# Reshaping a minibinder against ribonuclease VapC

The target is VapC from Alphaproteobacteria, a member of a family of bacterial RNA-cleaving toxins.

Target sequence: MTSVVFDASAVLALVRDEPGADKVAPHVGRAAISAVNLQEVVKELLLSGLDEPTTRELLDELRLDVRAHDVAAAYAAAALHAQTRQYGRGLGDRSCLALAMQLGVPALTADREWKKVRVKNLKLEHIR

The binder is a 64-residue miniprotein with two helices.

Starting binder sequence: SKELDKYLKEYDKLMKEYKKYKGDKKKQKEYEKKIKEVLKKIAKVALNIASYLSYLLNNKLPIQ

The site on the target combines nonpolar residues, including V15, A25, P26, V28, L50 and L58, with the charged R30, E61 and R63. All structures and effects described here come from computation, and none has been confirmed by experiment.

Each mutant is built on and compared with the parent, the best design so far, which at first is the starting binder. Replacements are always in the binder.

## 1. I42->F

I42, in the second helix, rests against target V28. With phenylalanine there, predicted affinity is much lower, and no reliable bound structure emerges. The rigid ring may be too bulky for the space isoleucine fills.

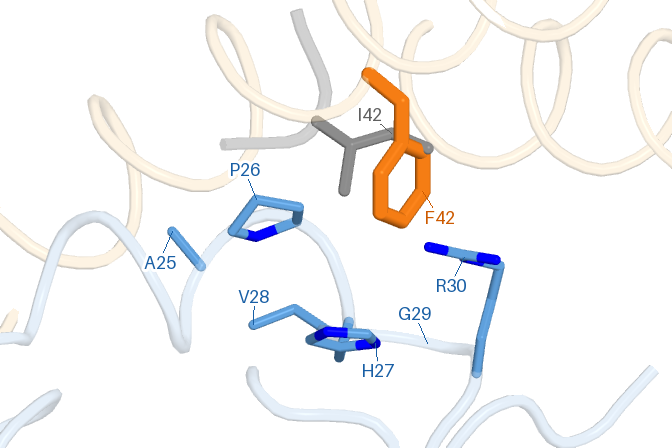
I42->F near target P26 and V28, with the old side chain gray, the new one orange and target residues blue. The close-ups each come from a single predicted structure, whose polar contacts are dashed; some don't hold up in repeat predictions, and the text doesn't count them.

## 2. D5->N + I42->L + A43->F + Q64->R

D5, in the first helix, forms a salt bridge with target R63. I42 meets target V28, A43 lies against target A25 and P26, and the terminal Q64 grazes target D51. Predicted affinity is far lower. The complex cannot be modelled reliably; crowding by F43 is plausible, but four simultaneous changes obscure the cause.

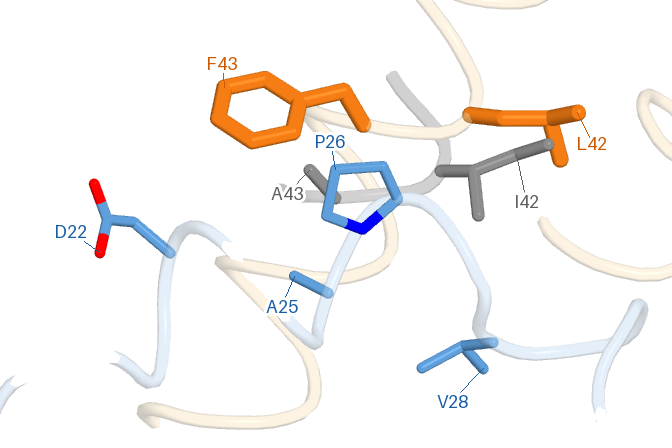
I42->L + A43->F beside target A25, P26 and V28.

## 3. D5->N + L53->I

D5 pairs with target R63, while L53, in the second helix, contacts target V15, L50 and L58. Predicted affinity is about unchanged, so the parent stays. N5 hydrogen-bonds to R63, and I53 keeps V15 and L58 but loses L50. A neutral polar partner for R63 seems tolerable, at least in this combination.

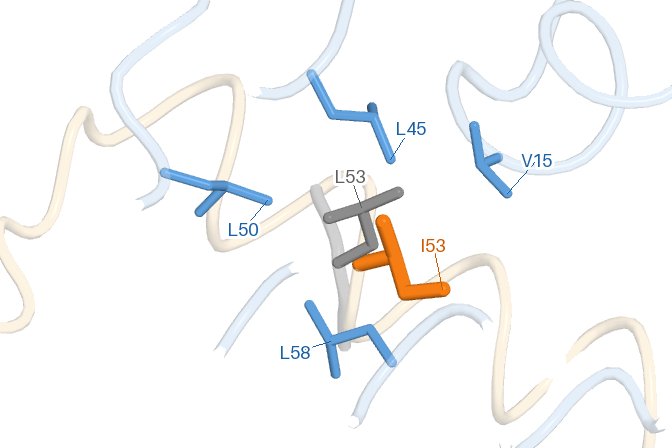
L53->I among target V15, L45, L50 and L58.

## 4. L4->D + D5->Y + L39->I + A50->W

In the first helix, L4 contacts target V28 and D5 pairs with target R63. In the second, L39 skims target P26 and R30, and A50 sits against target V15. This mutant has much lower predicted affinity and no dependable placement. Charge beside V28, the loss of aspartate or tryptophan's bulk could each contribute.

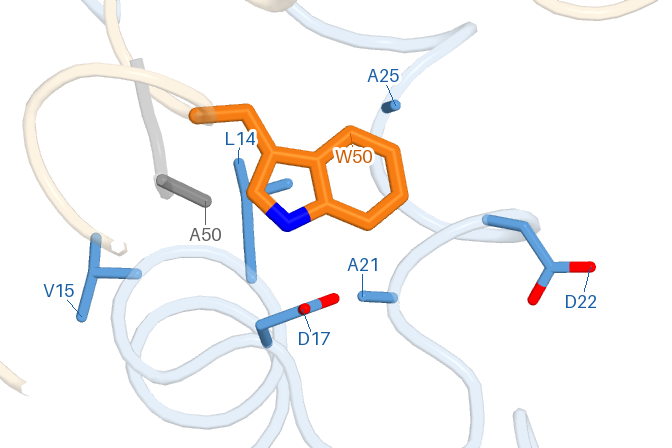
A50->W near target L14, V15 and A21.

## 5. A46->R

A46, midway along the second helix, nestles against target A25 and V28. Predicted affinity is lower, and the binding arrangement becomes uncertain. A long, charged side chain probably fits poorly where a methyl group meets nonpolar surface.

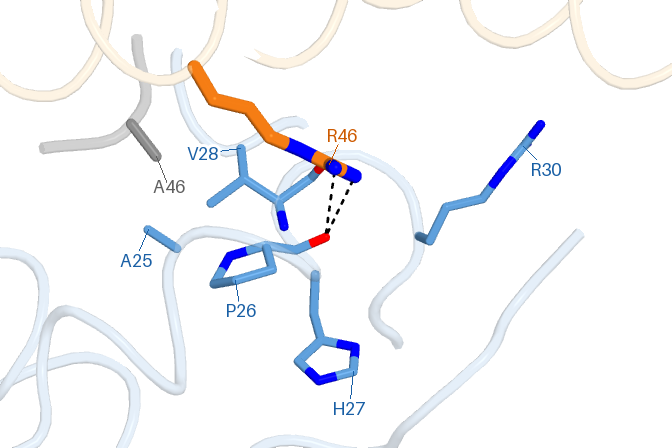
A46->R beside target A25 and V28.

## 6. L4->R

L4 gives the first helix a hydrophobic contact with target V28. Arginine leaves predicted affinity far lower, with no trustworthy complex. The position likely needs a nonpolar side chain, which would also fit the result with aspartate in mutant 4.

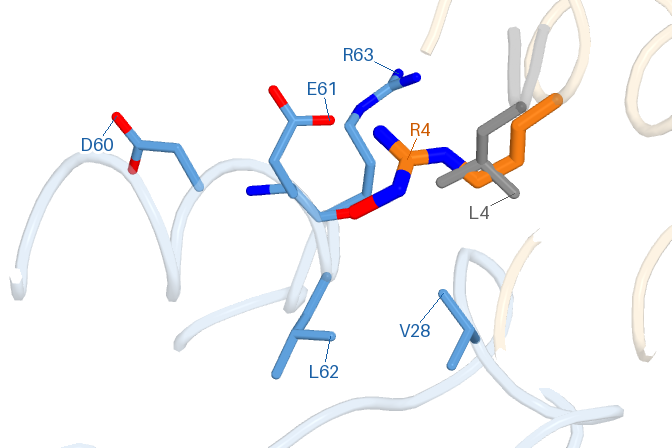
L4->R near target V28, E61 and R63.

## 7. D12->S + A43->M + I49->V + L56->H

D12 brushes target M1, A43 contacts target A25 and P26, I49 leans on target E61, and L56 has no consistent partner. Predicted affinity is much lower, and the binder's position is unresolved. As in mutant 2, residue 43 grows, which hints at limited room without isolating the cause.

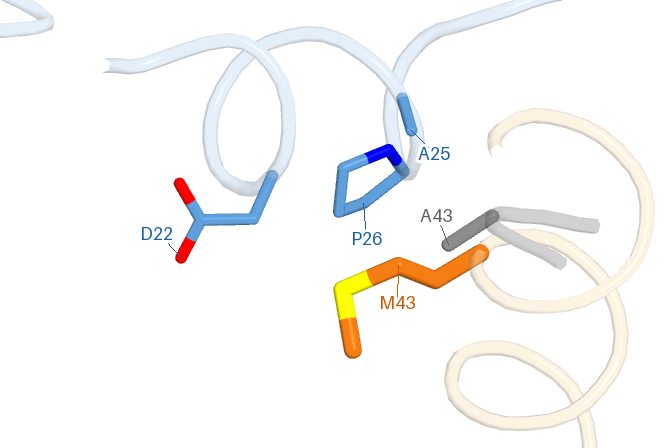
A43->M facing target D22, A25 and P26.

## 8. S1->Y

S1, at the binder's amino terminus, makes backbone hydrogen bonds with target E61 and R63. The tyrosine mutant is far lower in predicted affinity and yields no convincing complex. A large ring may disturb the close approach those bonds require.

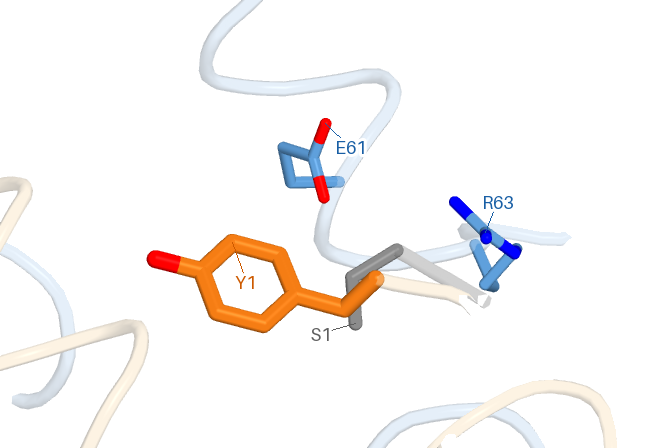
S1->Y next to target E61 and R63.

## 9. S1->Q

The same serine, hydrogen-bonded to target E61 and R63, now becomes glutamine. Predicted affinity is lower, though less so than with tyrosine. Q1 rests on E61 without those bonds, and binder L4, A43 and L47 lose target V28, A25 and A21, respectively. Both variants suggest that a small first residue helps the binder settle.

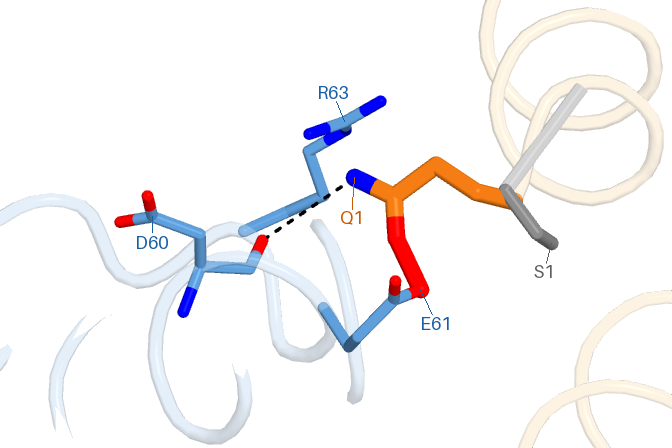
Q1, from S1->Q, beside target D60, E61 and R63.

## 10. D5->N + L8->F + L39->Q + P62->R

D5 pairs with target R63, L8 lies over target G29, L39 lightly meets target P26 and R30, and P62 in the tail has no regular contact. Predicted affinity is much lower, with no well-defined complex. Since N5 is tolerated in mutant 3, suspicion falls more on the other three replacements.

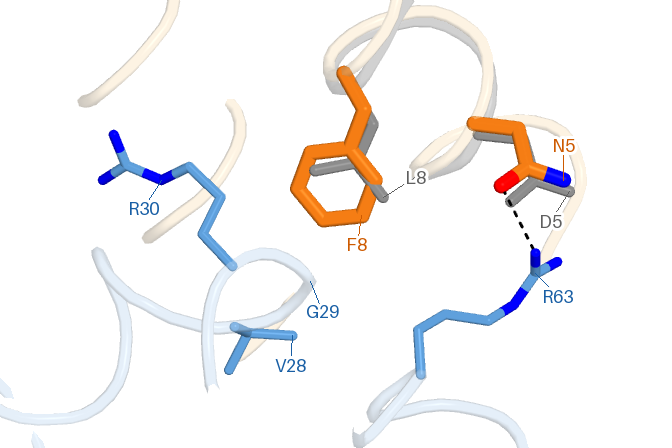
D5->N + L8->F near target G29, R30 and R63.

## 11. A43->G + L53->Y

A43 contacts target A25 and P26, and L53 contacts target V15, L50 and L58. Predicted affinity is higher, and this mutant becomes the parent. G43 only brushes its old partners, while Y53 lies against target T54 and L58. Binder L8 gains target R30, and binder A50 loses V15. Glycine may ease a tight approach and tyrosine may cover more of the neighboring helix, but their contributions cannot be separated.

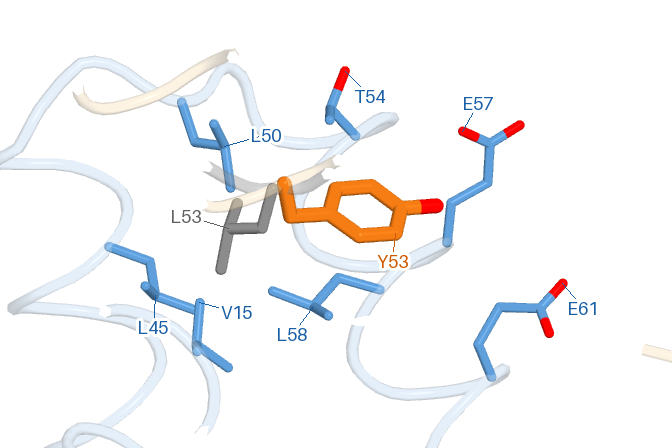
L53->Y with target V15, L50, T54, L58 and E61.

## 12. L47->F

L47, in the second helix, covers target A21 and A25. Predicted affinity is lower with phenylalanine. F47 contacts target D17 instead, apparently trading a good fit on two alanines for a poor match with an acidic residue.

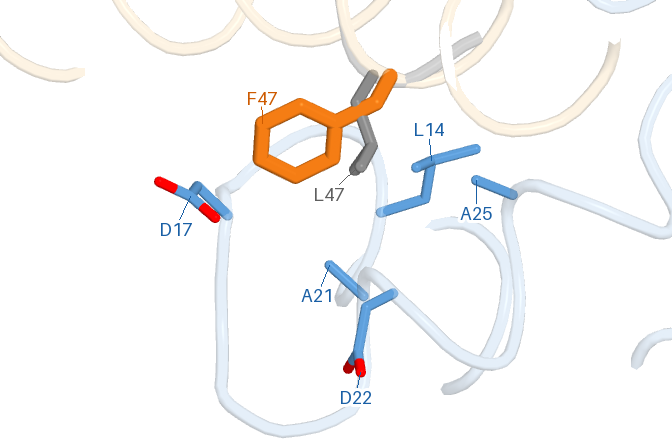
L47->F near target D17, A21 and A25.

## 13. L56->R

In this parent, L56, late in the second helix, just reaches target L50 and T54. Predicted affinity stays about level, and the parent is retained. R56 merely grazes T54, suggesting a peripheral position that can accommodate a charge.

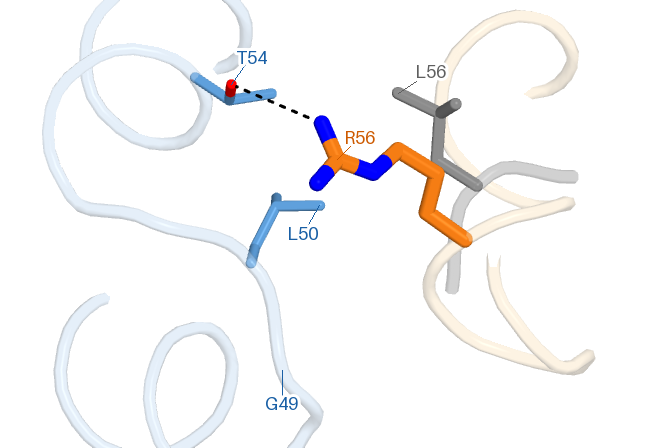
L56->R beside target L50 and T54.

## 14. L4->Y + D5->F + L39->D + L57->R

L4 contacts target V28, D5 pairs with target R63, L39 skirts target P26 and R30, and L57 rests on target S48 and L50. Predicted affinity is far lower, and no credible complex forms. Losing the salt bridge and charging two nonpolar positions could both matter, as could the ring at 4.

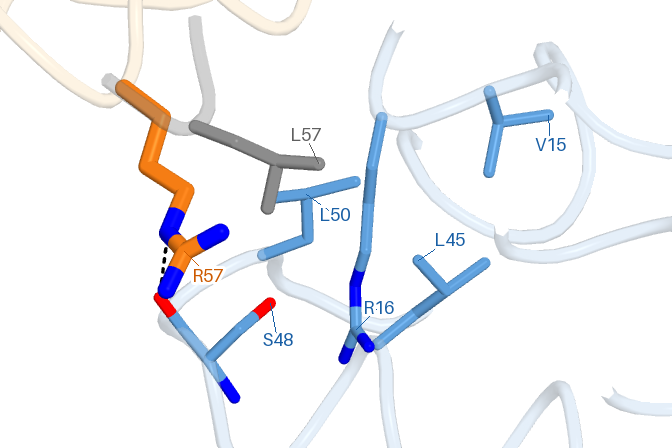
L57->R near target V15, L45, S48 and L50.

## 15. L4->D + D5->E

L4 meets target V28 beside the salt bridge from D5 to target R63. Again predicted affinity is much lower, with no reliable placement. Glutamate preserves the charge, so losing leucine is the likelier cause, in line with mutant 6, although glutamate's extra length may also matter.

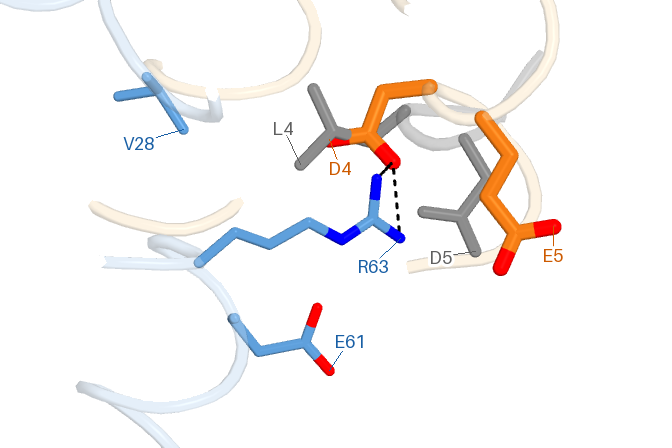
L4->D + D5->E near target V28 and R63.

## 16. L39->I

L39 makes only glancing contact with target P26 and R30. With isoleucine, predicted affinity is higher, giving a new parent. I39 sits firmly against both residues, probably because branching nearer the backbone puts its bulk within their reach. Elsewhere, binder S54 gains a backbone hydrogen bond with target V15 and a contact with target R16. This replacement is also in mutant 4, where its companions presumably mask any benefit.

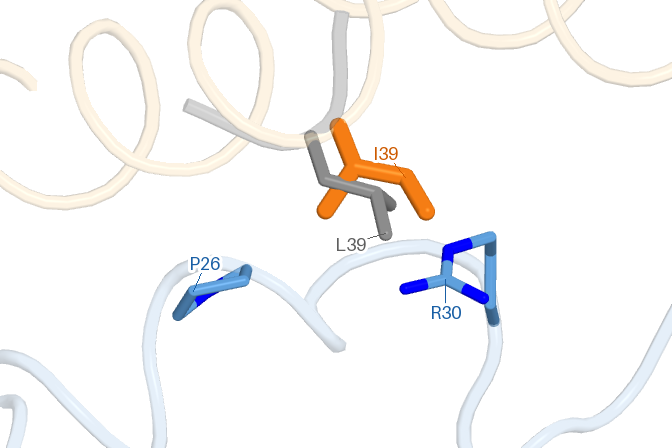
L39->I against target P26 and R30.

## 17. K41->N + Y52->R + L56->V + L57->I

All four sit in the second helix. K41, Y52 and L56 have no consistent contacts in this parent, while L57 touches target V15, L45 and L50. Predicted affinity is higher, and all four replacements are carried forward.

R52 forms a salt bridge with target E61, which also gains a hydrogen bond from binder Y53 while losing the one from binder S1. I57 keeps leucine's partners, V56 brushes target S48 and L50, and N41 stays clear. The backbone bond from binder S54 disappears. The new pairing with E61 is a plausible explanation, but no replacement is tested alone.

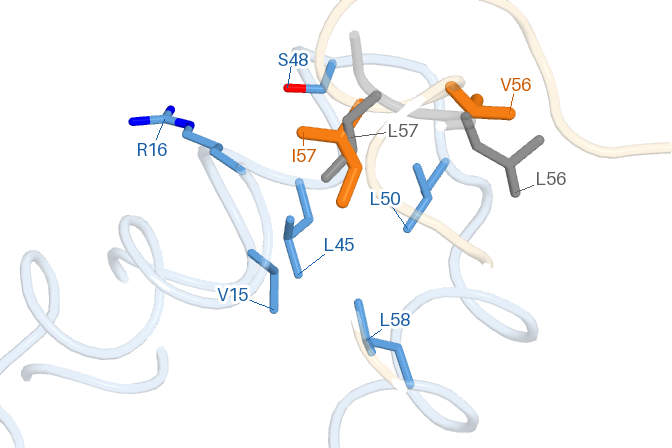
L56->V + L57->I near target V15, L45, S48 and L50.

## 18. D12->E

D12, in the first helix, makes a faint contact with target M1. Predicted affinity is essentially the same, so the parent stands. The longer E12 hydrogen-bonds to M1's backbone, and binder K19 also reaches M1. Such contacts at a chain end may be too exposed to add much.

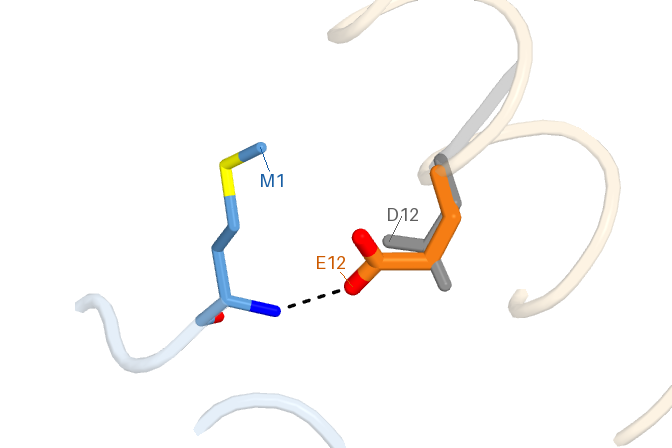
D12->E next to target M1.

## The resulting design

The best design is mutant 17, with much higher predicted affinity than the start and a confidently modelled interface. It carries L39->I + K41->N + A43->G + Y52->R + L53->Y + L56->V + L57->I.

Final binder sequence: SKELDKYLKEYDKLMKEYKKYKGDKKKQKEYEKKIKEVIKNIGKVALNIASRYSYVINNKLPIQ

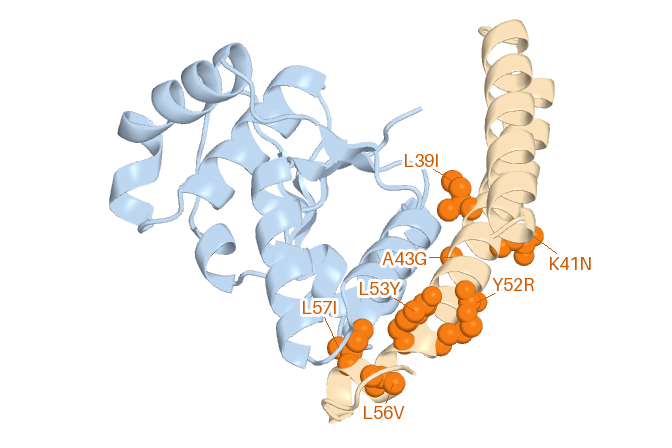
The final complex, with the target pale blue, the binder pale orange and side chains that differ from the start as orange spheres.

## What VapC wants from a binder

The predictions favor closely fitted aliphatic side chains along the target's A21 to R30 stretch. Binder L4 covers target V28, I39 and I42 meet target P26, and L47 lies on target A21 and A25. Small residues appear to suit binder positions 1, 43, 46 and 50, though the evidence for 43 and 50 comes only from combined replacements.

Farther along, the favored design places I57 against target V15, L45 and L50, and Y53 against target T54 and L58. Its polar groups have matching partners: binder D5 pairs with target R63, and binder R52 and Y53 engage target E61. Binder positions 12 and 56 seem more forgiving.

The predictions argue against arginine at binder positions 4 and 46, phenylalanine at 42 and 47, and a larger residue at 1. On this surface, side-chain shape appears to count for more than added bulk.